Designing a minibinder against a bacterial DUF3368 protein

The target was a DUF3368 domain-containing protein from bacteria.

Target sequence: MWRGVSTVDDHAVTDTGPPLHLAEIGQEGQLGLFARVLLSEQVKAELAWHCVFECIAGALGDRLVVESVSSQELAEQEAAFRGFRLHQADLSTAALAARRQPDVVLTDDLNLRKGLEAHGWLAVGSVGVLVRAFSAGRLTKQELGALLDRLFDDSSLYLSKGFRVHVRRLLDTLTE

Starting binder sequence: SEKEEEVEKEIEESFKKMDKMNDDELAEFSYNIVKKYKVKDKPLLFALIDIMKFGDLLDEFKEFVAAVIRKNR

In silico complex, binder last:
């Protein structure tokens, strides 16, 4: 199966982007698609700064796992991801992925996605989480379309107008 | 085999075209490949949505196009 598309039994490591953007449209609960969602203390701090950590934790319950990342692990990942212009929170996500060997890493950041893919990790964004929730039967086609519109209109995630058009055409080819 | 040569030729020709495309053109090209091969595989379609969302992912667009051609030709 191409690129190992994630399933409902998968363990995910996430950076700040997908939980934040999903929470901004009231859809943090779709992260429950994964059996486990792991994030670093650095990512937790960012989500708390955005005032969304508590709703994410409430929605996920025991599925959510927060772990600290050592300065040595960060330095190792800084060296391993040299050239991808990653920030400390991104490096903490990479470190947690190296430690836990998840099935998927969730990110909306292009630089982190490029680095993860270069090291063999599957990367999935907020849109990808919603699309996979649809495939898992958590959403109807109509609900998926509406939620993608909300990401475009109501979240801090940048989505181009061209992308919106292309996704609509692809959704029209899908059957429930 | 002859089928394998035809598949690799189509992929190579596609890559040459794609090297000159911007993100919107890549998305359109990839969508036309989905139509040409009548792709109904949800995992493949979902992967394309992810690639289109990020942009600046020429190599991933190429991998998608190659995967469709190999799987469906």
């Amino acid at each position: 199966m191409w690129r190992g598309v994630s399933t409902v039994d998968d363990h995910a490591v996430t950076d700040t982007g997908p939980p934040l953007h999903l929470a901004e449209i009231g859809q943090e609960g779709q992260l429950g698609l994964f059996a486990r969602v792991l994030l670093s203390e650095q990512v937790k701090a960012e989500l708390a700064w955005h005032c969304v950590f508590e709703c994410i934790a409430g929605a996920l319950g025991d599925r959510l796992v927060v772990e600290s990342v050592s300065s040595q692990e960060l330095a190792e990942q800084e060296a391993a991801f040299r050239g991808f212009r990653l920030h400390q929170a991104d490096l903490s996500t990479a470190a947690l992925a190296a430690r836990r060997q998840p099935d998927v890493v969730l990110t909306d950041d292009l630089n982190l996605r490029k680095g993860l893919e270069a090291h063999g990790w599957l990367a999935v964004g907020s849109v990808g989480v919603l699309v996979r929730a649809f495939s898992a039967g958590r959403l109807t086609k109509q609900e998926l379309g509406a939620l993608l519109d909300r990401l475009f209109d109501d979240s801090s995630l940048y989505l181009s107008k061209g992308f919106r058009v292309h996704v609509r055409r692809l959704l029209d080819t899908l059957t429930e | 085999s002859e089928k394998e040569e035809e598949v690799e030729k189509e992929i190579e020709e596609s890559f040459k075209k794609m090297d000159k495309m911007n993100d919107d053109e890549l998305a359109e090209f990839s969508y036309n490949i989905v139509k040409k091969y009548k792709v109904k595989d949800k995992p493949l379609l979902f992967a394309l949505i992810d690639i289109m969302k990020f942009g600046d992912l020429l190599d991933e667009f190429k991998e998608f196009v190659a995967a469709v051609i190999r799987k469906n030709r």

All structures here were computed, as was every verdict on whether a change helped, hurt or left binding alone; nothing was measured.

The first mutant, Leu45→Ile/Lys53→Glu/Asp56→Ser, ranked higher than the starting binder. Lys53 had formed a salt bridge with the target's Asp108. Glu53 put a like charge near that aspartate, but packed against target Gly125 and Val127 and hydrogen-bonded to the backbone of Ser126, which may have compensated. Ile45 added target Leu170 to the existing Leu174 contact, while Ser56 gave up a salt bridge with target Lys114. All three changes were carried forward in the running best.

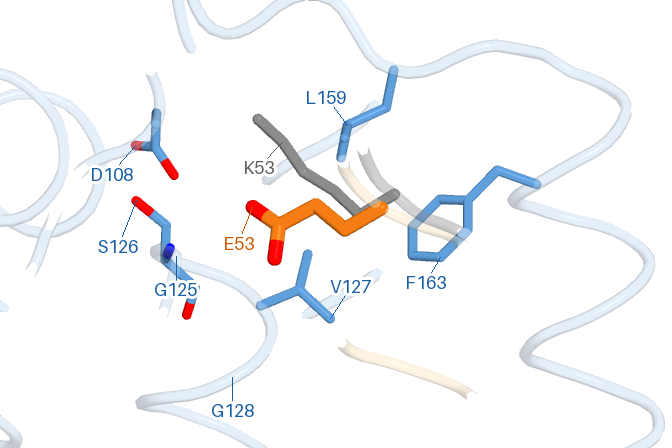
Lys53→Glu, with the old side chain in gray, the new one in orange, and target residues including Asp108, Ser126 and Val127 in blue. In every panel, a dashed line is a polar contact in that particular model; the discussion ignores those that don't recur across predictions.

With Lys42→Asn/Leu44→Gln, predicted affinity increased. Lys42 had only grazed the target's C-terminal end, whereas Asn42 rested against Leu174 there and hydrogen-bonded to the backbone of Thr175. Gln44 let go of target Trp2, which the leucine had touched. The short amide's new hydrogen bond is a plausible source of the gain, though neither change was tested alone. This became the running best.

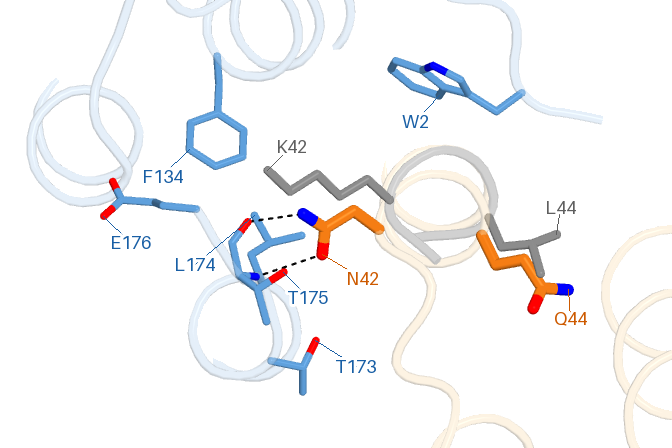
Lys42→Asn/Leu44→Gln, with target Trp2, Leu174 and Thr175.

Ile45→Phe/Glu53→Phe ranked far lower than the running best. No reliable model of the complex emerged, so any explanation rests on the old contacts. Glu53 had been hydrogen-bonding to the target backbone from Ser126 to Gly128, which a phenyl ring cannot do, and a ring at 45 may have been too bulky beside target Leu170 and Leu174.

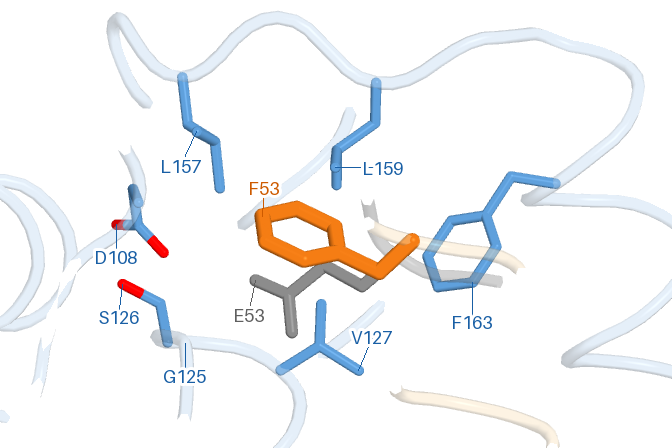
Glu53→Phe, with target Asp108, Ser126, Val127 and Phe163.

Glu28→Asp/Phe46→Ile left predicted binding about the same, and the running best stood. The shorter Asp28 kept the salt bridge with target Arg169 but no longer touched His166. Phe46 had spread over the target's Trp2, Val131, Phe134, Ser135 and Leu174, while Ile46 reached only Val131 and Arg132. The ring's broad footprint apparently mattered less than it seemed to.

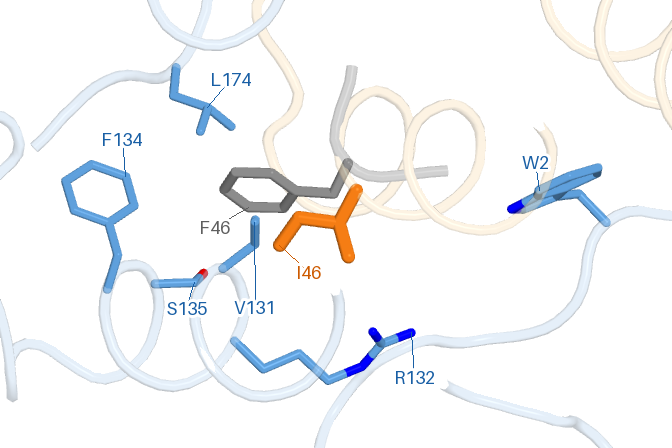
Phe46→Ile, with target Val131, Arg132, Phe134 and Leu174.

Phe46→Ile/Glu60→Ser ranked about level with the running best and was not kept. Ile46 sat as before. Ser60 lost the salt bridge with target Arg113, but also removed a negative charge from beside target Glu117, so the two effects may have cancelled.

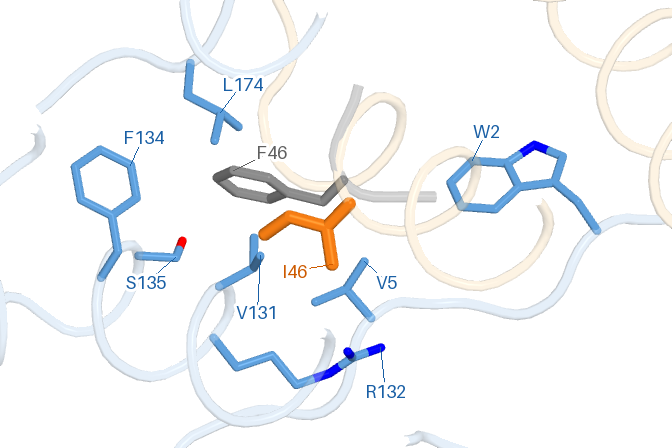
Phe46→Ile, with target Trp2, Val131, Arg132 and Ser135.

The mutant Phe46→Leu/Asp50→Lys was predicted to bind far worse. Leu46 still lay against target Val131 and Leu174. Asp50 had made a salt bridge with target Arg132 and, through its backbone, a hydrogen bond to Arg113; Lys50 lost both. Since isoleucine had been tolerated at 46, the likelier cause was placing a positive charge near these arginines.

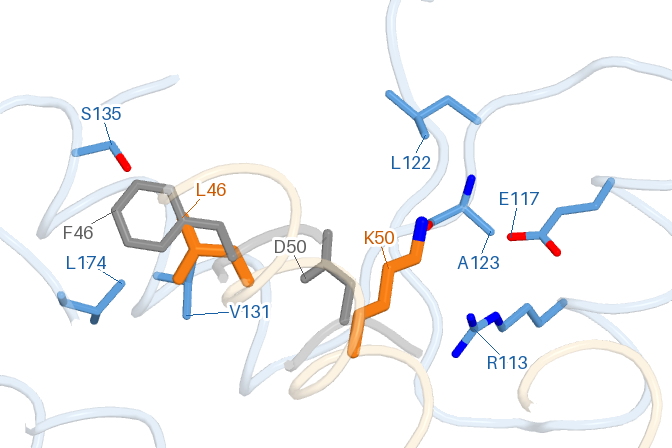
Phe46→Leu/Asp50→Lys, with target Arg113, Val131 and Leu174.

For Ile49→Leu/Glu53→Tyr/Ser56→Ala, predicted affinity decreased sharply. Leu49 kept target Val167 and Leu170 but lost Val131 and Phe163, and residue 56 had scarcely been involved to begin with. Tyr53 looked well connected, hydrogen-bonding to target Asp108 and reaching Leu157 and Leu159, yet of the bonds to the target backbone it kept only the one to Ser126. Those losses may have outweighed the ring's added packing.

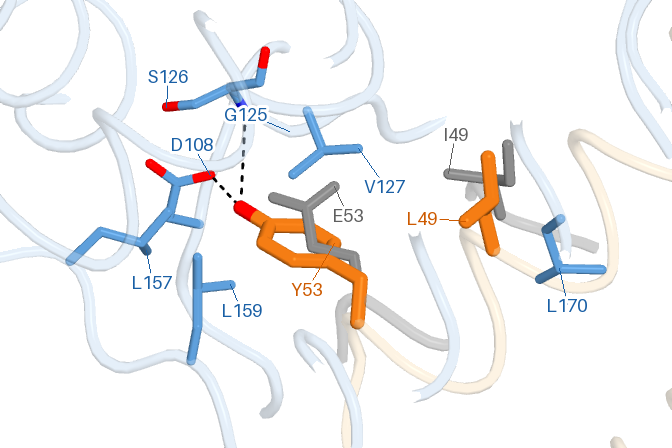
Glu53→Tyr/Ile49→Leu, with target Asp108, Ser126, Leu159 and Leu170.

Tyr31→Asp/Asp50→Val/Phe54→Ser ranked much worse, and its position on the target could not be modelled with confidence. Tyr31 had lain against target Arg169 and Leu170, Asp50 had paired with target Arg132, and Phe54 had covered the target's Thr107 to Leu110, Arg113 and Gly125. Removing both rings and a charge together probably left too little to hold the binder in place.

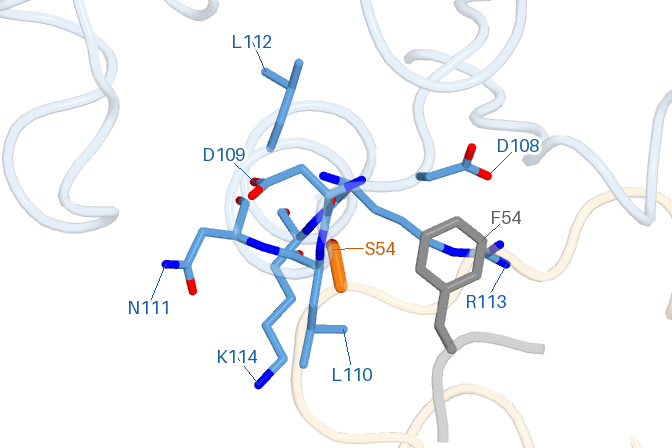
Phe54→Ser, laid onto the earlier design's pose, with target Asp108, Leu110 and Arg113.

Asn42→Thr/Ala47→Val was expected to be a weaker binder. Thr42 still touched target Leu174 but lacked the hydrogen bond to the Thr175 backbone, while Val47 met target Trp2 as the alanine had. This fitted the idea that the asparagine's bond was useful, although the bulkier valine could also have contributed.

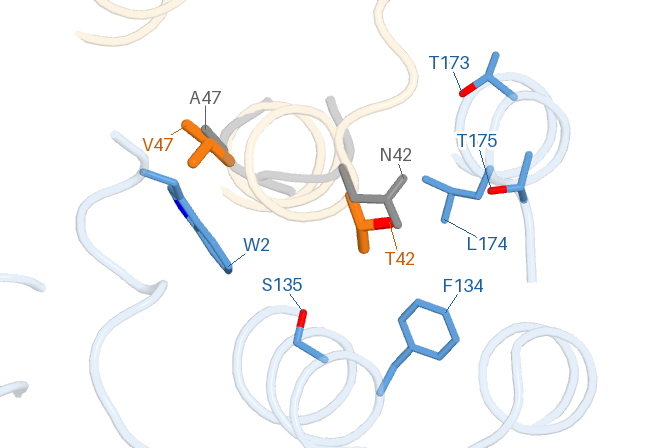
Asn42→Thr/Ala47→Val, with target Trp2, Leu174 and Thr175.

Asp24→Leu/Ile45→Val/Glu60→Tyr was predicted to bind much worse, with no trustworthy bound structure. Leucine cannot reproduce Asp24's hydrogen bond to target His166, valine offers less surface to target Leu170 and Leu174, and tyrosine cannot form a salt bridge with target Arg113. Serine at 60 had lost that bridge with little apparent cost, so its absence alone was an unlikely explanation.

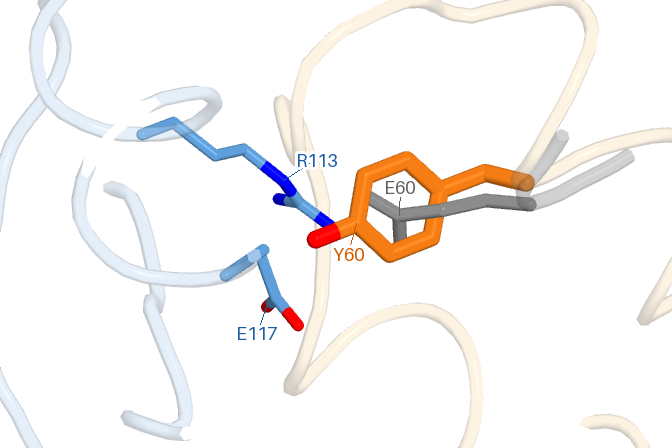
Glu60→Tyr, laid onto the earlier design's pose, with target Arg113 and Glu117.

Ala27→Gly/Asp50→Glu/Phe54→Leu ranked lower. Glu50 kept the salt bridge with target Arg132 and added one with Arg3. However, Leu54 touched only Asp108 and Arg113 of the target patch the phenylalanine had covered, and Gly27 nearly lost contact with target His166. The reduced packing, and perhaps glycine's tendency to loosen a helix, may have cost more than the new charge pair returned.

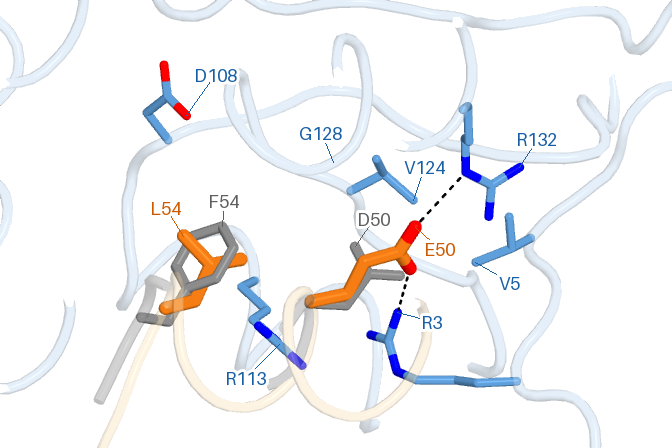
Phe54→Leu/Asp50→Glu, with target Arg3, Asp108, Arg113 and Arg132.

Predicted affinity fell steeply with Tyr31→Phe/Leu57→Ser. Phe31 lay against target Arg169 and Leu170 just as the tyrosine had. Leu57, in a binder loop, had nestled against the target's Leu110, Arg113 and Lys114, whereas Ser57 made no lasting contact. Long basic side chains have greasy stems that suit a leucine, so losing this packing seemed the more probable cause.

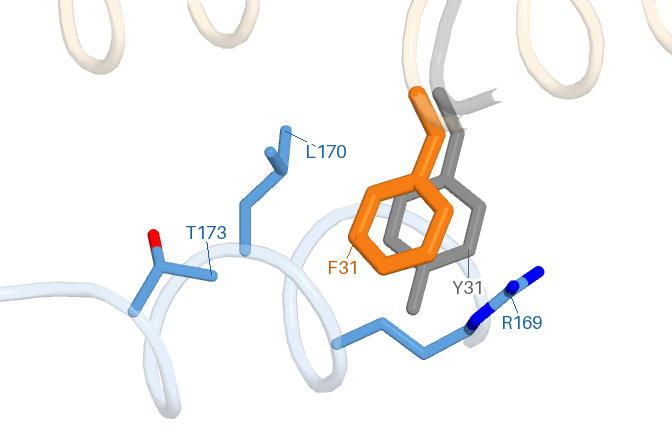
Tyr31→Phe, with target Arg169, Leu170 and Thr173.

Ile45→Leu/Phe46→Ser/Glu53→Gln made little difference to the ranking, and the running best stayed. Leu45 traded target Leu170 for Thr173, and Ser46 touched only target Val131, again suggesting that a ring at 46 was dispensable. Gln53 kept the hydrogen bonds to the target backbone at Ser126 and Val127 and replaced the like-charge encounter with Asp108 by a hydrogen bond. Hydrogen bonding, more than charge, appeared to be what position 53 needed.

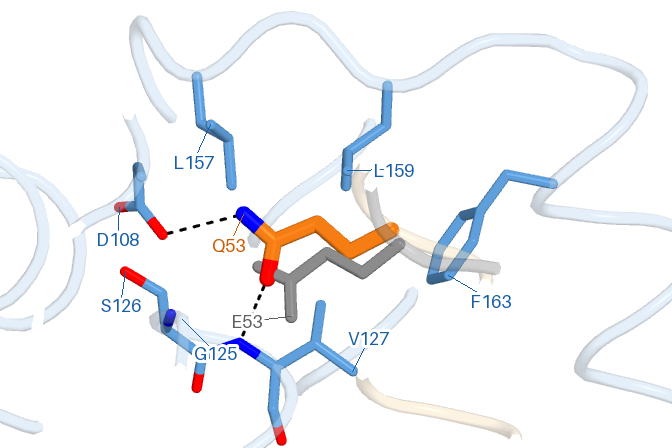
Glu53→Gln, with target Asp108, Ser126, Val127 and Leu159.

Glu28→Asp/Pro43→Lys/Met52→Ile was predicted to bind better and became the running best. Asp28 retained the salt bridge with target Arg169, and Lys43 touched target Trp2 as the proline had. Ile52 kept target His166 but lost methionine's contacts with Phe163 and Leu170. The contacts did not explain the gain. Asp28 had earlier been part of a neutral mutant, which pointed tentatively to the other two changes.

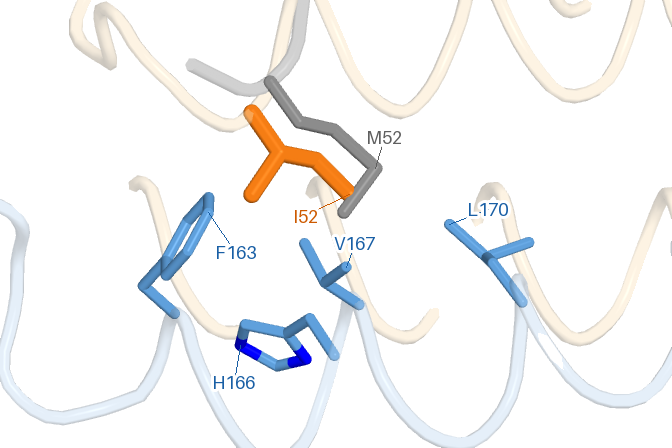
Met52→Ile, with target Phe163, His166 and Leu170.

Asn42→Glu/Asp50→Glu/Phe54→Ile ranked far below the new running best, and the binder shifted on the target. Glu42 lost the hydrogen bonds to target Thr175, Glu50 lost the salt bridge that Asp50 now made with target Arg113, and Ile54 touched only that arginine. Binder Glu53 also came away from the backbone of target Ser126 and Val127. Several anchors gave way together, so none could be singled out.

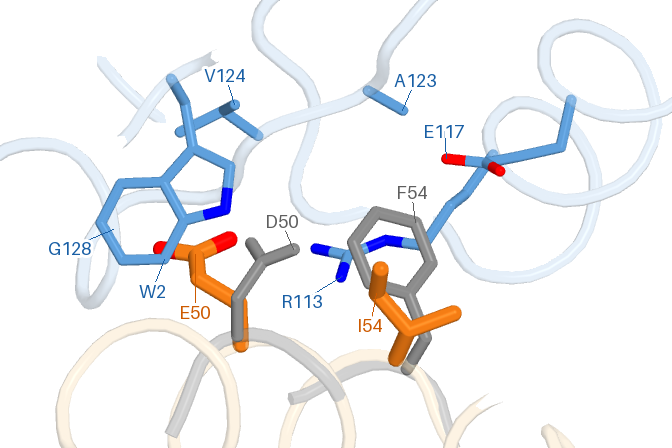
Phe54→Ile/Asp50→Glu, with the old binder laid onto the new pose and target Arg113, Val124 and Gly128.

Tyr31→His/Ile49→Gly/Leu57→Phe was expected to be a much weaker binder, and it too sat differently. His31 kept the tyrosine's contacts and hydrogen-bonded to target His166, while binder Asp24 lost its own bond to that residue. Gly49 gave up isoleucine's packing against target Val167 and Leu170, and Phe57 failed to settle where the leucine had been. The loss of both aliphatic contacts probably drove the decline.

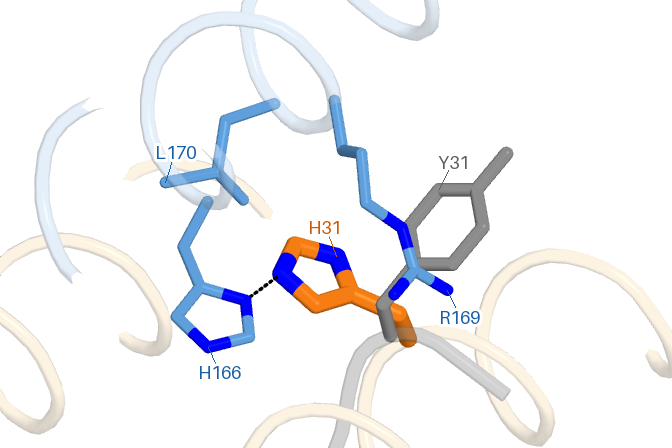
Tyr31→His, with target His166, Arg169 and Leu170.

The best design overall carried Glu28→Asp/Lys42→Asn/Pro43→Lys/Leu44→Gln/Leu45→Ile/Met52→Ile/Lys53→Glu/Asp56→Ser. It ranked far higher than the starting binder, and its interface was predicted with confidence.

Final binder sequence: SEKEEEVEKEIEESFKKMDKMNDDELADFSYNIVKKYKVKDNKQIFALIDIIEFGSLLDEFKEFVAAVIRKNR

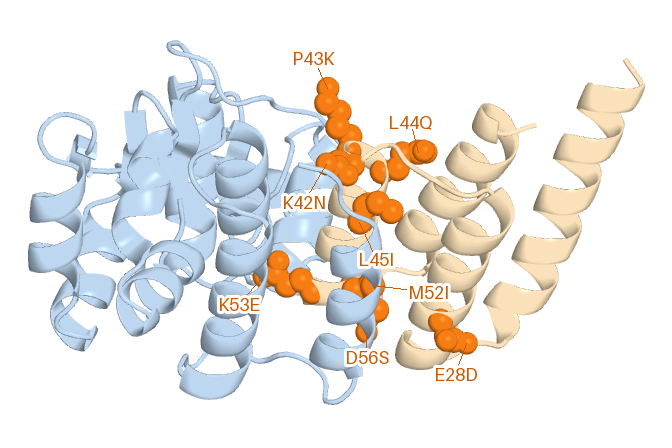
The final complex, with the target in pale blue, the binder in pale orange, and side chains that differ from the start as orange spheres.

Because changes always came in groups, the lessons for single positions are inferences. The predictions favor nonpolar packing in two regions: binder Phe54 and Leu57 against the target surface around Leu110 and Arg113, and binder Tyr31, Ile49 and an isoleucine or leucine at 45 against the target helix bearing Val167, Leu170 and Leu174. Among polar groups, they favor glutamate or glutamine at 53 for the target backbone at Ser126 and Val127, Asn42 for target Thr175, and Asp50 beside target Arg113. Asp24 at target His166 and an acid at 28 facing target Arg169 complete the pattern.

Binder positions 46 and 60 appeared more forgiving, each accepting serine in a mutant that held its rank. The predictions argue against an aromatic ring at 53, a positive charge at 50, a smaller side chain at 54, and replacing Ile49 or Leu57, even where the resulting model shows appealing new contacts.